# A nanobody against an ATP-binding protein from Paracoccaceae

A phenylalanine on one of the target's helices marks this site on an ATP-binding protein from Paracoccaceae. Other hydrophobic side chains lie beside it, with a charged helix on one flank and a long loop on the other. The binder is a nanobody of 114 residues. All structures and binding changes here are computed predictions, not measurements.

Target sequence: MRDSFSVTFLASETEARERVCAVAQRLRRAGIATERAGEIELTLAEAVNNVVEHAYAGAAPGPVRLCCDLDGRRLGVRICDLGLALPEGRPPRGKAADLSCPRADLPEGGFGWFLIRAFASSVRYDRCRGRNVLALRFDL

Starting binder: DVQLQESGGGLVQAGGSLRLSCAASGSVDSFYILGWWRQAPGKEREFVARILLSGIIKLADSVKGRFTISIDSAENTLALQMNRLKPEDTAVYYCFAYNYGQYWGQGTQVTVSS

The predicted pose of the binder on its target:
């Protein structure tokens, strides 16, 4: 059984947090185990945070849309915005923190992308006509 | 603060097997991510395998069919069974855990001779 839903919000930290939480609650109501929904929530929080920080940097917050496509085996999430393109036209690979320098702070965007790639089964990015789409896939 | 300690590395001939273990000071059943990354000399650390809290496993394409990742809850360890080893598997293997903080082991050397 396939279920599709979406939510649109302004690119702000507060709105993003609330909407990502709501998506996770929706997944649990659809029968996704609590642990798995939590993993997906953490991933979306990182991915949406990257969009909020980058797409409308230096401008008023613009719209962000989360499009979710759920079936019995997979969840697809598309994060859409109208902001700036990713610098190299694709998501960074992400870097682990340097173990020889044990500072607790995360690298700018590097560790966040490391986590996204570790949690998600795939990460894709496309930009067309001023619209960014970051597509994440999760096995269930 | 979580401490991770790898063991099981060593020298092995191509085609051989090794089993790595990673002992954790916290419960292995409580981390969002447990996994193995490796670093060959002069290269960036690369993903090998991980298991999520939910039990979902991911393996790098280069090791699929040869490596198996597992958790032994009784021993409180993460394991990596490495079969049909190749010289290109030579690297330092690092245990990794994530639970709102990142934790890395010190690494264990795996050397595969031809």
């Amino acid at each position: 059984m396939r279920d599709s839903f979406s939510v649109t919000f302004l690119a702000s930290e507060t709105e993003a947090r609330e909407r990502v939480c709501a998506v996770a609650q929706r997944l649990r109501r659809a029968g996704i185990a609590t642990e798995r929904a939590g993993e997906i929530e953490l991933t979306l929080a990182e991915a949406v945070n990257n969009v909020v920080e980058h797409a409308y940097a230096g401008a008023a917050p613009g719209p962000v849309r989360l499009c979710c496509d759920l079936d019995g085996r997979r969840l697809g999430v598309r994060i859409c915005d109208l902001g700036l393109a990713l610098p190299e036209g694709r998501p960074p690979r992400g870097k682990a923190a340097d173990l020889s320098c044990p500072r607790a702070d995360l690298p700018e965007g590097g560790f966040g992308w490391f986590l996204i790639r570790a949690f998600a089964s795939s990460v894709r990015y496309d930009r067309c006509r001023g619209r960014n789409v970051l597509a994440l896939r999760f096995d269930l | 603060d979580v401490q991770l300690q790898e063991s099981g590395g060593g020298l092995v001939q191509a085609g051989g097997s090794l089993r790595l273990s990673c002992a954790a000071s916290g419960s292995v059943d409580s981390f969002y991510i447990l996994g193995w990354w490796r670093q060959a000399p002069g290269k960036e650390r690369e993903f090998v395998a991980r298991i999520l809290l939910s039990g979902i496993i991911k393996l790098a394409d280069s090791v699929k069919g040869r490596f198996t990742i597992s958790i032994d809850s009784a021993e409180n360890t993460l394991a990596l069974q490495m079969n049909r080893l190749k010289p290109e598997d030579t690297a330092v293997y690092y245990c990794f855990a994530y639970n709102y903080g990142q934790y890395w082991g010190q690494g264990t050397q795996v050397t595969v001779s031809s």

Numbering is sequential along each chain, not by an antibody scheme. In the starting model, the target's Phe119 meets the binder's Tyr32 and Ile33 in CDR1, Arg50 and Leu52 in CDR2, and Tyr98 in CDR3. Each variant carries mutations in the binder and is compared with the running best, initially the starting design.

1. With Tyr98→Thr in place, the binder is predicted to bind far worse. The tyrosine rests against the target's Phe111, Leu115 and Phe119, whereas the threonine variant cannot be placed reliably on the target. A short, polar side chain probably leaves this hydrophobic patch uncovered. The starting design stays.

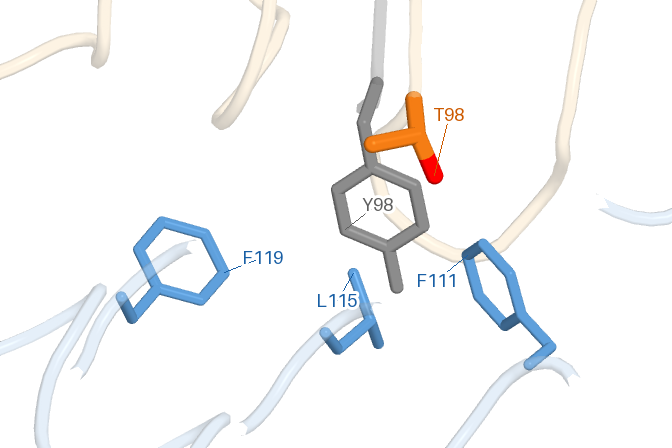
Tyr98→Thr beside the target's Phe111, Leu115 and Phe119, with the old side chain in gray, the new one in orange and target residues in blue. Throughout, dashed lines are the polar contacts of just the one model drawn; a bond that most other predictions lack is treated as absent in the text.

2. The binder is changed by Tyr32→Lys and Ser54→Arg, and what follows is a large predicted loss of binding. Tyr32 lies against the target's Leu42 and Phe119, while Ser54, in CDR2, touches the target's Arg36 and hydrogen-bonds to its Glu39. The variant has no dependable pose. Trading a ring for a charge, or putting an arginine beside Arg36, could each be responsible. Neither is kept.

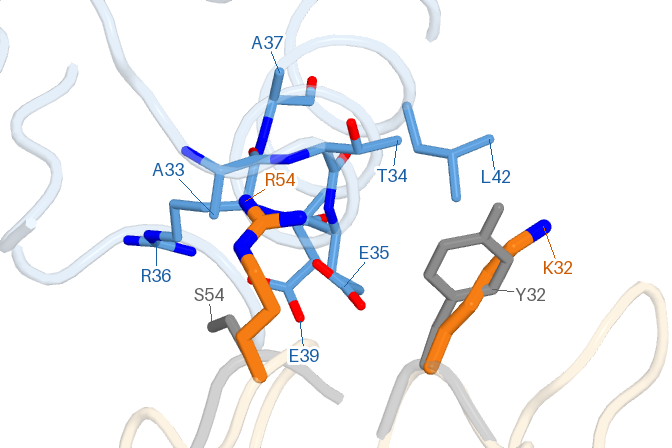
Tyr32→Lys and Ser54→Arg, laid onto the earlier design's pose near the target's Arg36, Glu39 and Leu42.

3. Versus the running best, Leu52→Ala binds far worse in the model. The leucine sits between the target's Glu39 and Phe119, and with alanine no convincing complex forms. A lone methyl group is presumably too small to bridge them. Leucine stays.

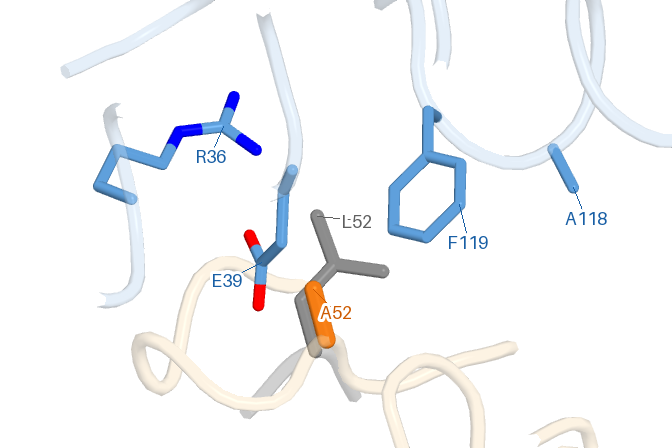
Leu52→Ala near the target's Glu39 and Phe119.

4. Here Tyr98→Phe raises predicted binding. The ring still meets the target's Leu115 and Phe119, although both it and the binder's Phe96 lose touch with the target's Phe111. The contacts alone do not explain the gain, but shedding a hydroxyl while keeping the ring may suit these nonpolar surroundings. This variant becomes the running best.

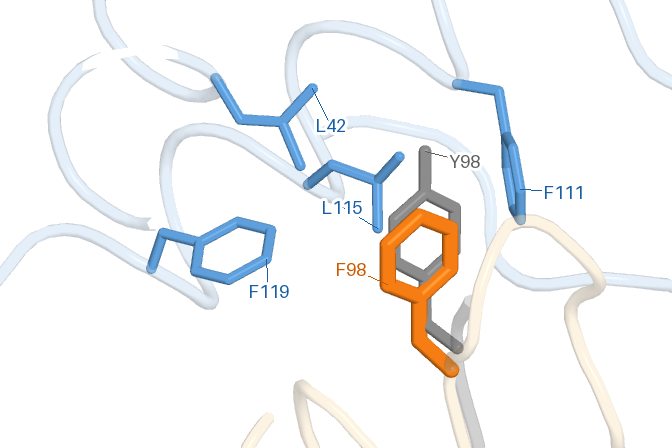
Tyr98→Phe among the target's Phe111, Leu115 and Phe119.

5. Taken alone, Gln102→Met in CDR3 is expected to bind more tightly than the running best. The glutamine touches only the target's Phe111. Methionine adds Phe114 and makes a backbone-to-backbone hydrogen bond with the target's Cys101. Nearby, the binder's Tyr100 reaches the target's Arg103, its Tyr103 meets the target's Pro102, and its Trp104 bonds to the target's Ala97 backbone. A flexible, nonpolar chain seems to fit between the aromatic rings and settle CDR3 against the long loop. Met102 is carried forward with Phe98.

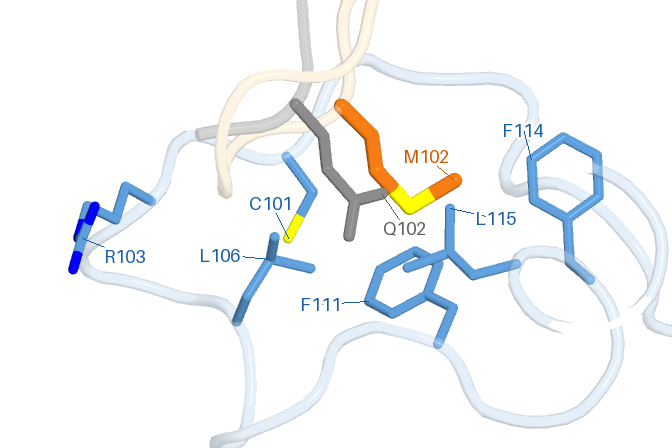
Gln102→Met near the target's Cys101, Phe111 and Phe114.

6. With Ile56→Thr and Met102→Ala, computed affinity is far lower than that of the running best. Thr56, in CDR2, keeps the isoleucine's contact with the target's Arg36 but loses Leu140. Ala102 retains the backbone bond to the target's Cys101 but no longer reaches Phe111 or Phe114. Lost hydrophobic contact is a likely cause, though the two mutations are not separated. Both are dropped.

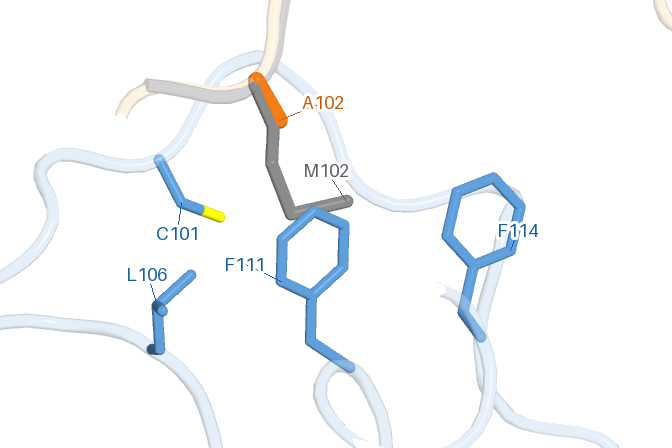
Met102→Ala near the target's Cys101, Phe111 and Phe114.

7. Carrying Ser54→Tyr and Tyr100→Phe, the binder is predicted to bind far worse. Beforehand, Ser54 hydrogen-bonds to the target's Glu39 through both backbone and side chain, and Tyr100, in CDR3, leans on the target's Arg103. The variant finds no reliable placement. A bulky ring may not fit where the serine sits, but the missing hydroxyl at position 100 could also matter. Neither is kept.

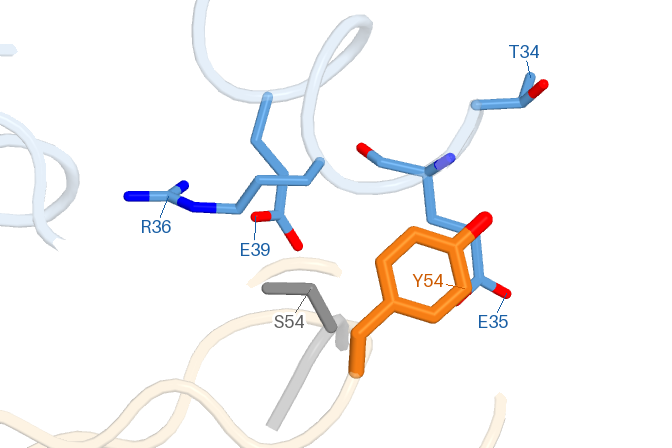
Ser54→Tyr, laid onto the earlier design's pose beside the target's Glu35, Arg36 and Glu39.

8. The next change is Lys58→Asn in CDR2, and the modelled result is a severe impairment of binding. Lysine hydrogen-bonds to the backbone of the target's Arg117 and Ala120 and rests against Ser121. Asparagine only grazes the target's Ala118, the pose shifts, and the binder's Arg50 loses its bond to the Phe119 backbone. Carbonyls at the end of a helix welcome a positive charge, and asparagine probably lacks both the charge and the reach. Lysine stays.

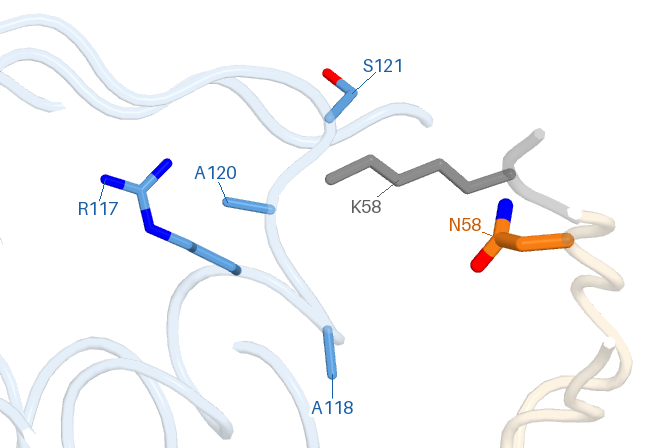
Lys58→Asn near the target's Arg117, Ala118, Ala120 and Ser121.

9. Against the running best, Asp29→Asn with Met102→Glu is predicted to bind far worse. Position 29, in CDR1, has no lasting target contact in either form. Glu102 keeps the target's Phe111 and hydrogen-bonds to the Ala97 backbone, but gives up Phe114 and the bond to Cys101. A charge beside the aromatic patch is the likelier culprit, although it is not tested alone. Both are dropped.

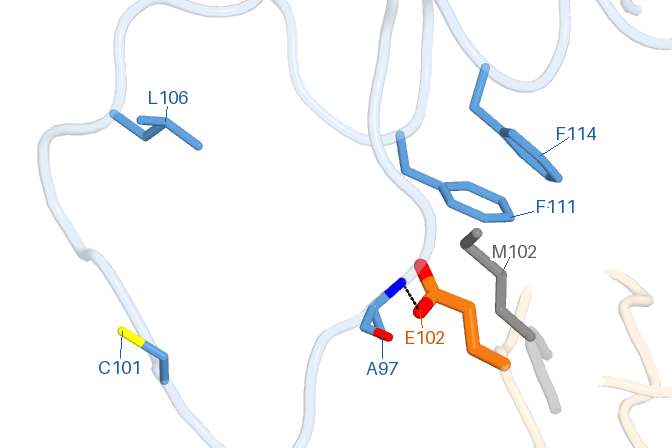
Met102→Glu near the target's Ala97, Cys101, Phe111 and Phe114.

10. Here Lys58→Glu with Met102→Gln sharply lowers predicted binding. Glu58 loses its hold on the target, and the pose shifts much as it does with asparagine. Gln102 trades the target's Cys101 and Phe114 for Ala97. The return to glutamine undoes an earlier gain, and a carboxylate cannot donate hydrogen bonds to carbonyls, so both mutations probably contribute. Neither is kept.

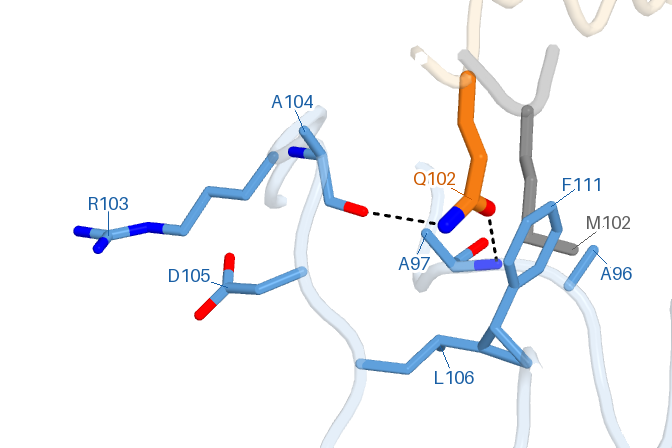
Met102→Gln near the target's Ala97, Leu106 and Phe111.

11. On its own, Ile56→Asp may well bind about as tightly as the running best, according to the model. Aspartate loses the target's Leu140 but stays against Arg36 and forms a salt bridge with it. The charge pair may compensate for the lost hydrophobic contact. With no clear gain, isoleucine stays.

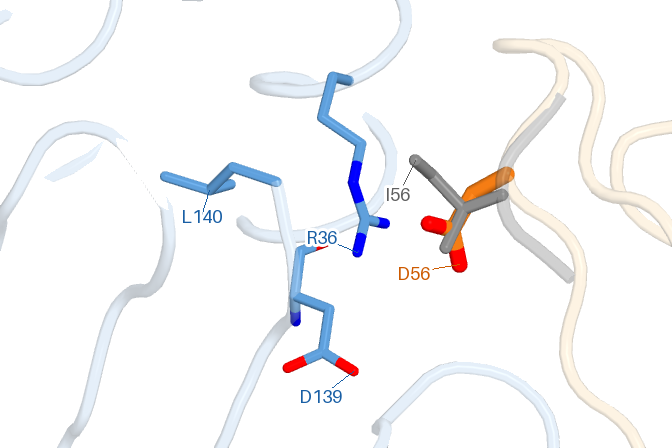
Ile56→Asp near the target's Arg36, Asp139 and Leu140.

12. The Leu52→Gly variant's predicted affinity is far lower than that of the running best. As with alanine, no trustworthy pose emerges. Glycine leaves nothing to lie against the target's Glu39 and Phe119, and it may also loosen CDR2. Leucine stays.

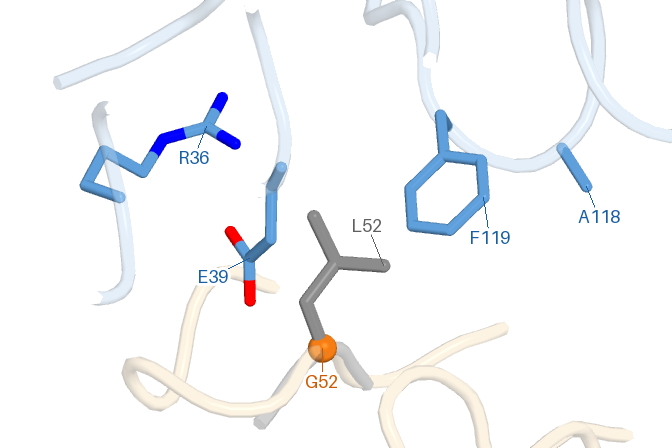
Leu52→Gly, laid onto the earlier design's pose near the target's Glu39 and Phe119.

13. With Arg50→Thr in place, the binder is expected to bind far worse. Arginine hydrogen-bonds to the backbone of the target's Ala118 and Phe119, while threonine makes no persistent contact. The pose shifts, and the binder's Ile33 and framework Trp37 both leave the target's Ala118. Arg50 thus appears to share with Lys58 the job of anchoring the helix end. It is retained.

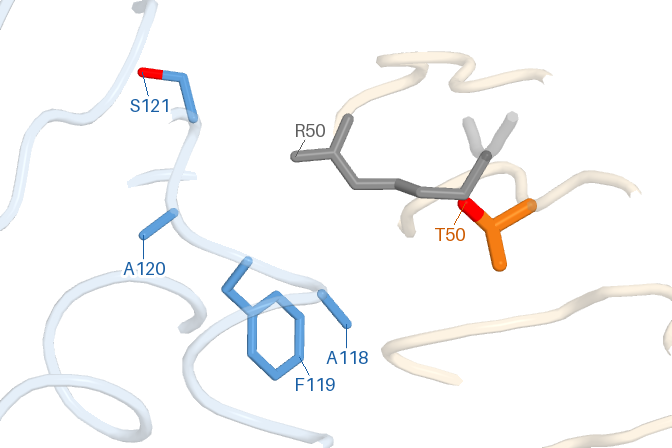
Arg50→Thr near the target's Ala118, Phe119 and Ala120.

14. The binder is changed by Leu52→Ile, and predicted binding falls steeply. Leucine's contacts with the target's Glu39 and Phe119 give way to an uncertain pose. The two side chains are isomers, so shape may matter as well as size, but the contacts do not show how. Leucine stays.

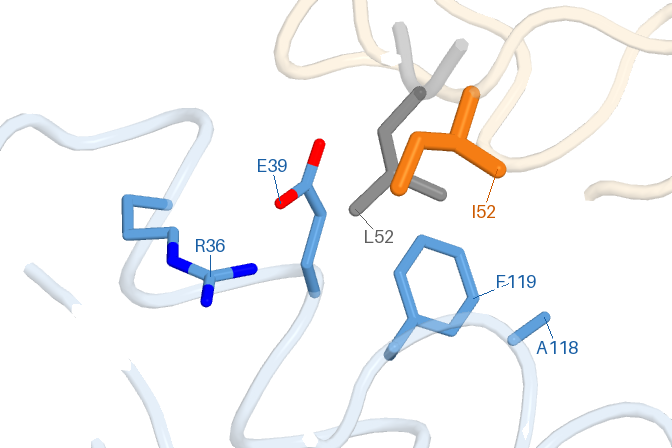
Leu52→Ile near the target's Glu39 and Phe119.

15. Versus the running best, Ile33→Leu with Leu52→Val binds better in the model. Both positions keep their target partners: Ala118 and Phe119 for Leu33, and Glu39 and Phe119 for Val52. The binder's Ser54 gains the target's Glu35 and its Phe98 regains Phe111, although its Arg50 comes close to the like-charged Arg36 of the target. Valine branches as isoleucine does, so branching alone cannot explain the previous result. The two new side chains may fit around Phe119 as a pair, but neither can be credited separately. Both are kept.

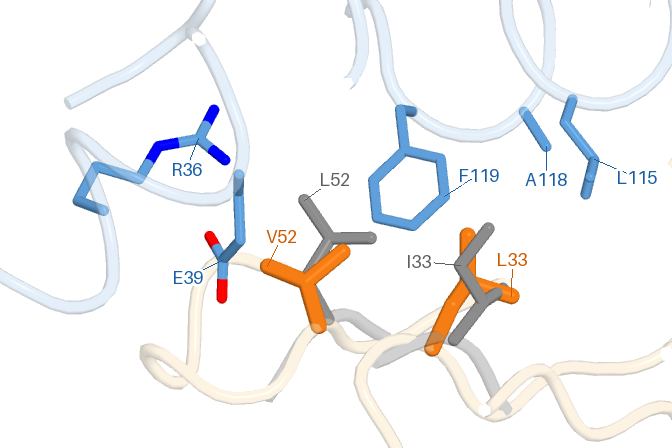
Ile33→Leu and Leu52→Val near the target's Glu39, Ala118 and Phe119.

This last variant is the overall best. It carries Ile33→Leu, Leu52→Val, Tyr98→Phe and Gln102→Met, has a confidently modelled interface, and is predicted to bind far better than the starting design.

Final binder: DVQLQESGGGLVQAGGSLRLSCAASGSVDSFYLLGWWRQAPGKEREFVARIVLSGIIKLADSVKGRFTISIDSAENTLALQMNRLKPEDTAVYYCFAFNYGMYWGQGTQVTVSS

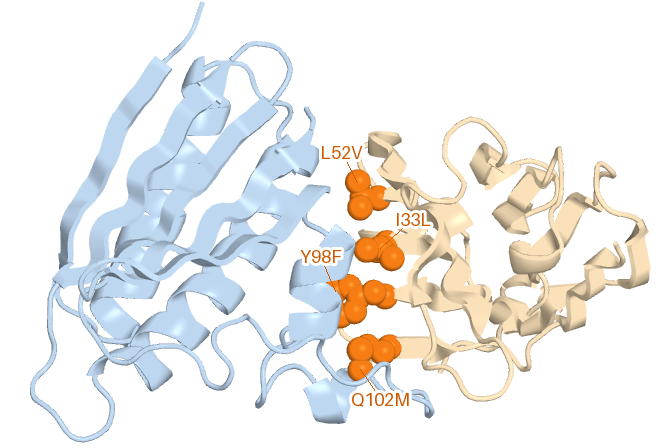
The whole final complex, with the target in pale blue, the binder in pale orange and the side chains that differ from the start as orange spheres.

The predictions favor a binder that covers the target's Phe111, Phe114, Leu115 and Phe119 with closely fitted nonpolar side chains. That means an aromatic ring at binder position 98, preferably phenylalanine, and methionine at 102. Position 52 is particular, accepting leucine alongside Ile33 or valine alongside Leu33. At the helix end, the long, positive side chains of the binder's Arg50 and Lys58 are favored for bonding to the target's backbone from Arg117 to Ala120. Binder position 56 is more forgiving, taking isoleucine or aspartate beside the target's Arg36.

The predictions disfavor threonine at 50 or 98, asparagine at 58, and glycine, alanine or isoleucine at 52. Evidence from paired mutations, which is less certain, also argues against a large residue in place of Ser54, lysine at 32, glutamate at 58, and a small or charged side chain at 102.